Variants of a nanobody against a gamma-butyrobetaine hydroxylase-like domain

The target is a gamma-butyrobetaine hydroxylase-like N-terminal domain-containing protein from the Telluria group.

Target sequence: MSIQSISNHPARGMLEIVLDSGASRTLTHATLREGCRCADCTALRRAGTPLQADGAIRLLAVEPVGAYGVQLVFSDRHDRGIYPWIYLEQLSDRAASGPPLP

Starting nanobody, numbered sequentially rather than by an antibody scheme: EVQLVESGGGVVQPGRSLRLSCAASGFTLSDHGMHWVRQAPGKGLEWIGNIFSSGGTFYNPSLKSLVTISRDDSTNTLYLQMNSLRAEDTAIYYCARSLILPDGTVRPDGYDSWGKGTLVTVSS

Folding the sequences together gives this model.
Amino acid sequence: MSIQSISNHPARGMLEIVLDSGASRTLTHATLREGCRCADCTALRRAGTPLQADGAIRLLAVEPVGAYGVQLVFSDRHDRGIYPWIYLEQLSDRAASGPPLP
Amino acid sequence: EVQLVESGGGVVQPGRSLRLSCAASGFTLSDHGMHWVRQAPGKGLEWIGNIFSSGGTFYNPSLKSLVTISRDDSTNTLYLQMNSLRAEDTAIYYCARSLILPDGTVRPDGYDSWGKGTLVTVSS
Repeated sequence: MSIQSISNHPARGMLEIVLDSGASRTLTHATLREGCRCADCTALRRAGTPLQADGAIRLLAVEPVGAYGVQLVFSDRHDRGIYPWIYLEQLSDRAASGPPLP
Repeated sequence: EVQLVESGGGVVQPGRSLRLSCAASGFTLSDHGMHWVRQAPGKGLEWIGNIFSSGGTFYNPSLKSLVTISRDDSTNTLYLQMNSLRAEDTAIYYCARSLILPDGTVRPDGYDSWGKGTLVTVSS
């Protein structure tokens, strides 16, 4: 199973993920921010002080990185995170009880 | 009309460096995410790296120490600097522009413009 597309919904604070099956899933922007795997965010987790994102955090930009994934740029100016497509799918699986878009 | 034209390819000896160019017309490079992609003989496409519209770069981890992407906004030209070239770097090299649909939707491997490519052959 793989991702067909993703669409950002800034006003709702959500990213919509459409799978090849046609199924749709959502991830909140806060969940995405907390899931960043860049070196700085990884160091915070190893130190036992992981970021807890404010519910007001917003994803401002989604920039493709070829077949590997996307760069996500957040309203706290954090832009060092590259999210592989498979990782976005995995995050959406863990948040499978997330609400559908209204 | 959007056009991308790669140049600078050729035959080069192992261990040498080469700079490829991608001349863009019909749009402003700094308004878009731009990518370098290559295809070795008999292989699939391999993404090399990108430069974001903001000017930041990100590289394929397997190539990170060997390549540098830059952009000259005054000439609307994208560059790929490749160092310590090896035989496995033999490929057709393409530049490509990111596709972001009008509603902001992004798809994996989504590019809306490609160049015709420039061949690099690394041979002793």

All structures and effects on binding described here come from computation, not experiment.

The first step is S53H+F58V, in the binder's CDR2. S53 grazes target E63, and F58 rests on target V65 and I82. With this pair, predicted binding suffers, so the starting design remains the reference. The variant cannot be placed reliably on the target. Valine may be too short to cover the hydrophobic patch, but either change could be responsible.

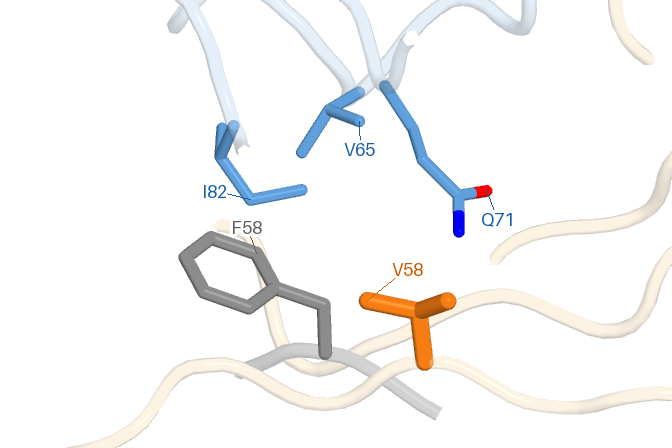
F58V, with the old side chain in gray, the new one in orange and target V65, Q71 and I82 in blue. Each close-up shows one of several predicted models, with close polar atoms joined by dashes; the text follows the consensus of the predictions, so the two can differ.

S98A removes the hydroxyl from a CDR3 serine lying against target P64. Relative to the reference, computed binding is essentially unchanged, and S98 is kept. The hydroxyl appears dispensable, although the variant's binding geometry is uncertain.

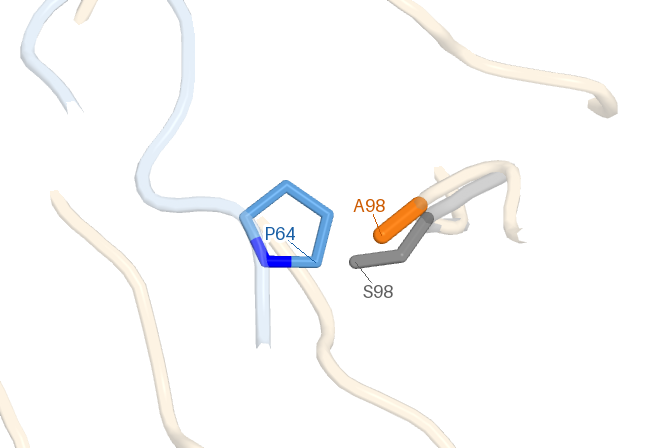
S98A beside target P64.

L29I+D31S alters two CDR1 residues without lasting target contacts. The binder is expected to bind about as before, and neither change is kept. Both positions remain off the interface. Elsewhere, binder S53 gains a hydrogen bond to target E63 and binder D109 meets target A67, while binder W47 leaves target G66.

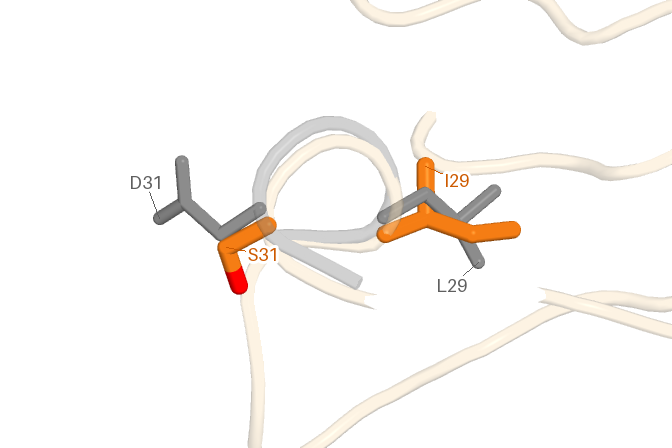
L29I+D31S, with no target residue near enough to draw.

I100V+T105Q changes CDR3, where I100 contacts target P64 and T105 hydrogen-bonds to target S7. The variant is predicted to be affinity-lowering and is dropped. No dependable complex emerges. The longer glutamine may miss the hydrogen bond, though the two effects are not separated here.

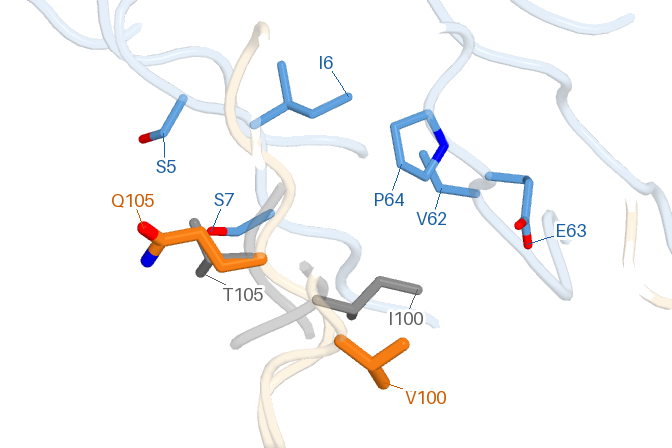
I100V+T105Q with target S5, I6, S7, V62, E63 and P64.

S98E replaces the binder serine next to target P64. Modelled binding suffers, and the reference stands. The new contacts are unresolved. Since alanine is tolerated, the likely difficulty is glutamate's bulk or its negative charge near target E63.

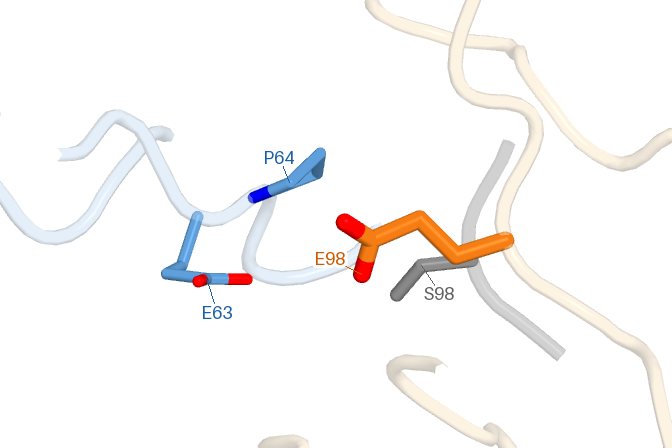
S98E with target E63 and P64.

N50G+F58Y changes binder N50, which brushes target P64 and V65, and the ring covering target V65 and I82. Predicted binding deteriorates against the reference, and the pair is set aside. Its placement is unclear. Glycine might leave a cavity, or the tyrosine hydroxyl might sit poorly on a nonpolar surface.

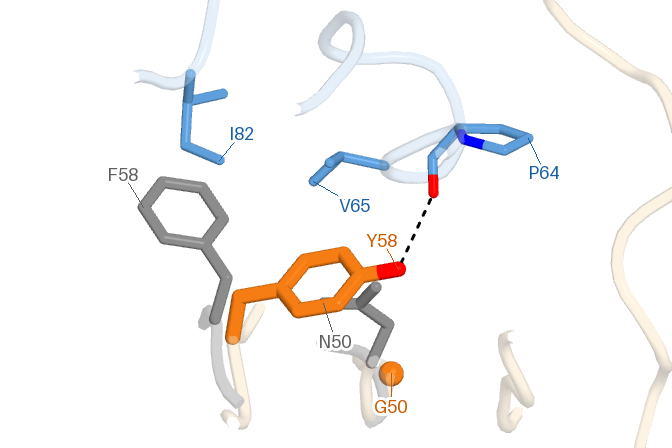
N50G+F58Y with target P64, V65 and I82.

V106I+P108I alters CDR3. V106 forms a backbone hydrogen bond with target I6 and nestles among target V62, P64 and W85, while P108 also lies on that tryptophan. The binder is expected to bind less readily, and both changes are discarded. The complex is poorly defined. Both replacements are hydrophobic, so crowding or the loss of proline's rigidity is a plausible cause.

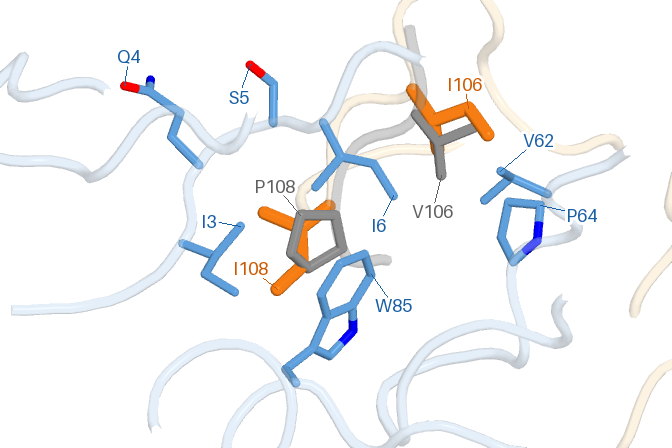
V106I+P108I with target I3, Q4, S5, I6, V62, P64 and W85.

F58Q+V106E replaces the binder residues covering target V65 and I82 and target V62, P64 and W85, respectively. The variant is computed to be affinity-lowering and is not retained. It has no settled position on the target. Polar groups are costly to bury against hydrophobic surfaces, which could matter at either site.

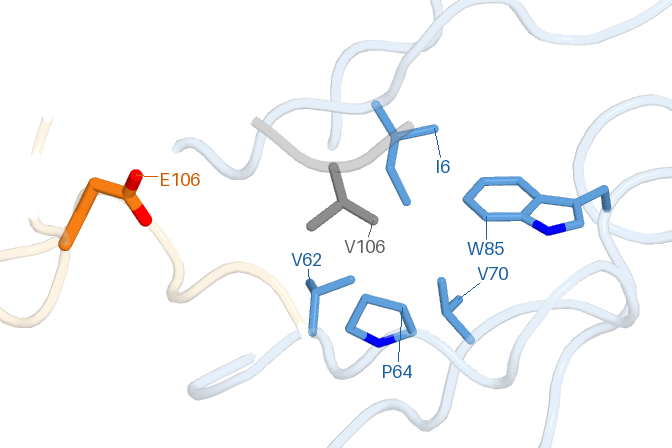
V106E laid onto the earlier design's pose, with target I6, V62, P64, V70 and W85.

L101G+D109G removes two CDR3 side chains. L101 has no persistent target contact, and D109 only skims target G66. Predicted binding suffers, leaving the reference in place. No clear binding mode is found, and the sparse original contacts do not explain the loss. Two additional glycines may make the loop too flexible.

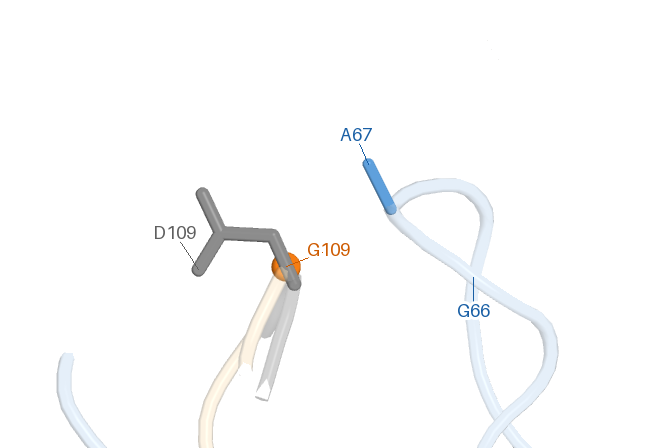
D109G with target G66 and A67.

S53R+L101Y changes the binder serine grazing target E63 and the noncontacting CDR3 leucine. Computed binding improves, and this variant becomes the reference. R53 forms a salt bridge with target E63, while Y101 makes no regular contact. Binder F52 also reaches target I82, and binder D109 leans on target A67 and hydrogen-bonds to its backbone. Charge pairing is a plausible contributor, but this step alone cannot divide the credit.

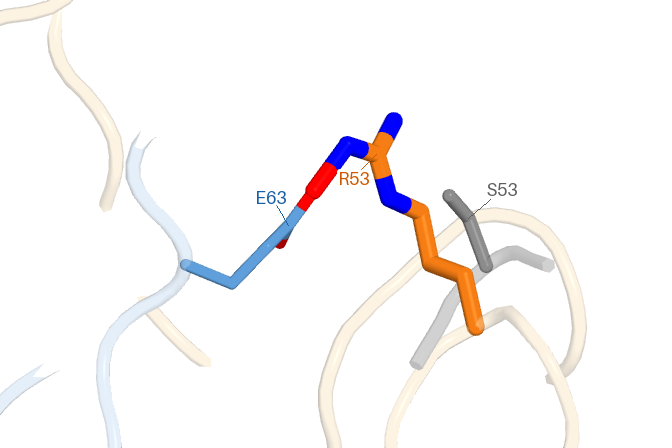
S53R beside target E63.

R53N exchanges the binder arginine paired with target E63 for a neutral amide. The binder is predicted to bind far less readily, so R53 stays. The variant's orientation is uncertain, but asparagine cannot form a salt bridge, which probably accounts for part of the loss.

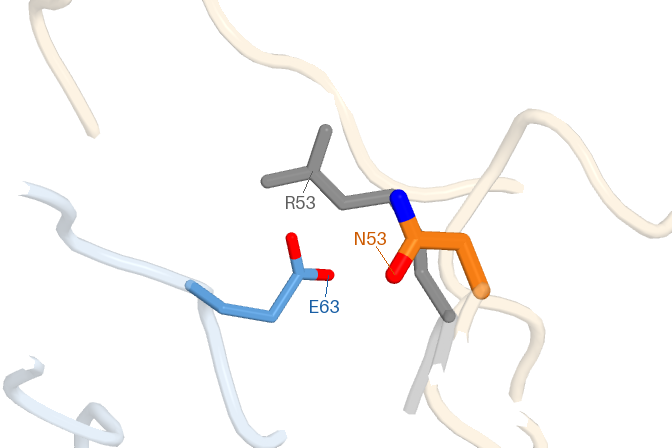
R53N beside target E63.

R53S returns the same partner of target E63 to serine, keeping binder Y101. The variant is modelled as affinity-lowering and is dropped. S53 makes only glancing contact with E63, supporting a contribution from arginine itself. The contacts do not explain why asparagine fares worse than serine.

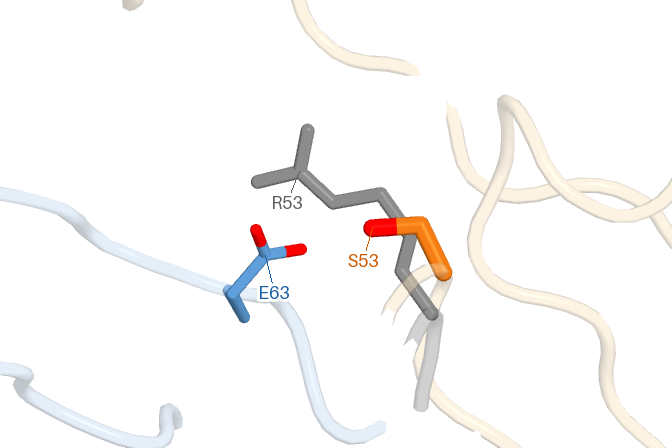
R53S beside target E63.

R107Q+G110A changes a CDR3 arginine resting on target S5 and a glycine with no stable contact. Predicted binding improves, and the pair joins the reference. Q107 still rests on S5, and A110 stays off the target. Binder S98 loses its contact with target P64, and binder D109 its hydrogen bond to target A67. These contacts do not account for the gain. Alanine may stiffen the loop, but neither change is tested alone.

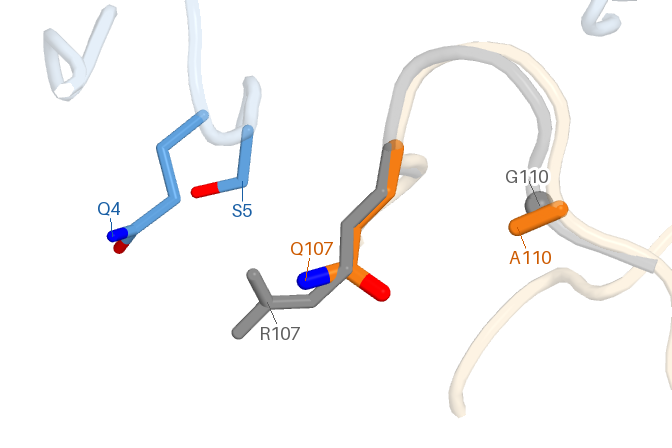
R107Q+G110A with target Q4 and S5.

R53K+V106D changes binder R53, which now makes both a salt bridge and a backbone hydrogen bond with target E63, and binder V106, which contacts target I6 and P64 and bonds to the I6 backbone. Computed binding deteriorates sharply, and the reference is retained. No trustworthy arrangement results. Burying aspartate in a nonpolar site is a likely penalty, though lysine's part cannot be judged from this pair.

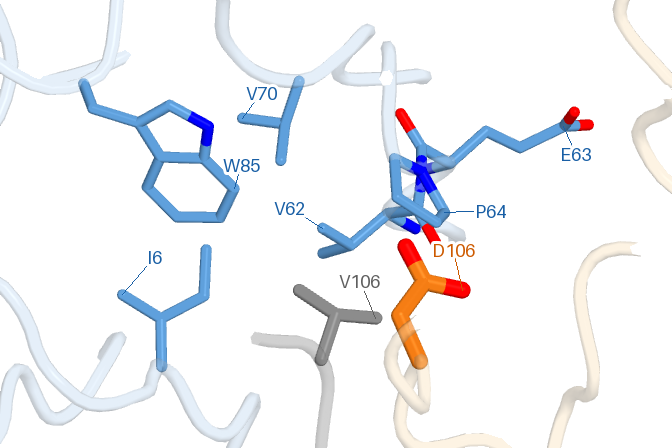
V106D laid onto the earlier design's pose, with target I6, V62, E63, P64, V70 and W85.

G104E+T105R alters binder G104, lightly touching target I6, and binder T105, hydrogen-bonded to target S7. The binder is expected to bind much less readily, and the pair is rejected. E104 only brushes target I6, S7 and N8, while R105 lies against target S5 without the S7 bond. Losing that bond, or a turn that depends on glycine, may explain the drop.

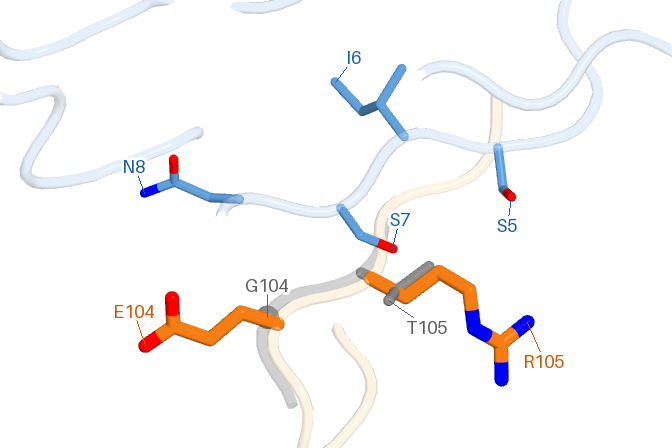
G104E+T105R with target S5, I6, S7 and N8.

R53K alone replaces the binder arginine engaging target E63. The variant is predicted to be affinity-enhancing and becomes the reference. K53 keeps the salt bridge without the backbone hydrogen bond, so the contacts leave its advantage unexplained. The result does implicate V106D in the large loss seen with R53K+V106D.

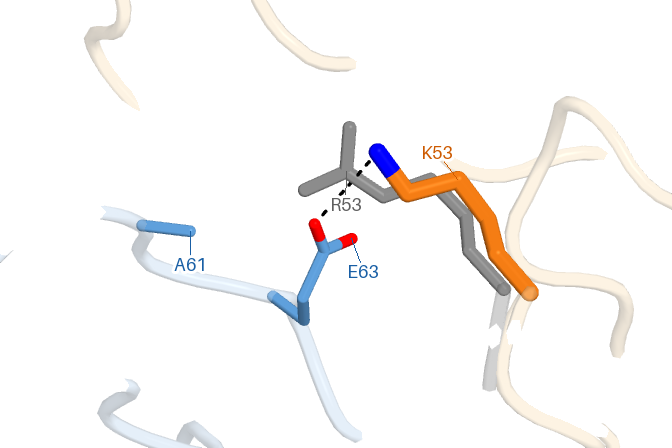
R53K with target A61 and E63.

I100V+D109N changes binder I100, against target P64, and binder D109, which contacts target A67 and shares a backbone hydrogen bond with target G66. Modelled binding is largely unaffected, and the reference stands. All these contacts survive, suggesting that neither isoleucine's extra carbon nor aspartate's charge is essential. This also points to T105Q as the likelier liability in I100V+T105Q.

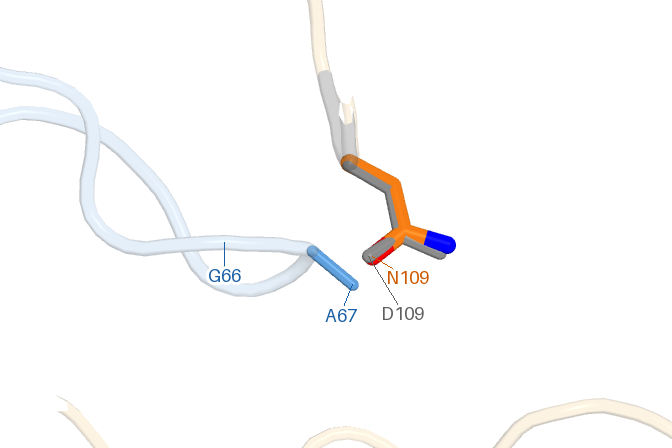
D109N with target G66 and A67.

The best design overall carries S53K+L101Y+R107Q+G110A. It is predicted to bind far better than the start, and its interface is modelled with confidence.

Final sequence: EVQLVESGGGVVQPGRSLRLSCAASGFTLSDHGMHWVRQAPGKGLEWIGNIFKSGGTFYNPSLKSLVTISRDDSTNTLYLQMNSLRAEDTAIYYCARSLIYPDGTVQPDAYDSWGKGTLVTVSS

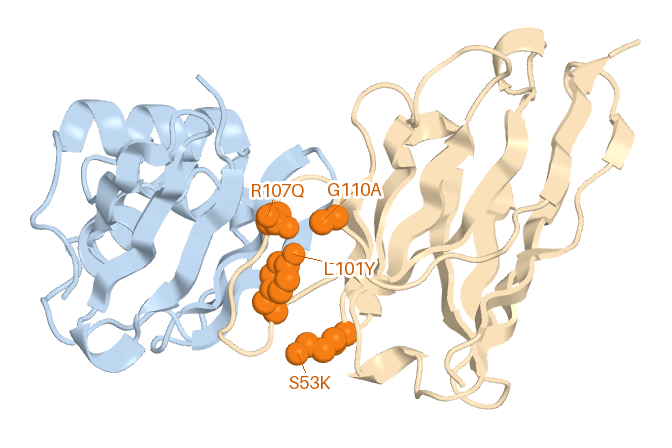
The final complex, with the target in pale blue, the binder in pale orange and side chains that differ from the start as orange spheres.

The predictions favor a binder that covers the surface around target V65, Y68 and I82 with aromatic side chains, here H35, W47, F52 and F58, joined by P61. Of these only F58 is varied, and every pair of changes replacing it fares worse. Beside this patch, they favor a positive charge at binder position 53 to meet target E63, with lysine ahead of arginine and both ahead of serine or asparagine.

In CDR3, the predictions favor a compact hydrophobic V106 against target I6 and P64, P108 on target W85, and T105 bonded to target S7 with G104 beside it. Binder position 100 appears to accept isoleucine or valine against target P64, and position 109 aspartate or asparagine, probably because it bonds to target G66 through its backbone. Binder Q107 and A110 are favored as a pair, while Y101 has no demonstrated benefit of its own. Acidic side chains at binder positions 98 and 106 are best avoided, as are, on the weaker evidence of paired changes, long side chains at 105 and added glycines at 50, 101 and 109.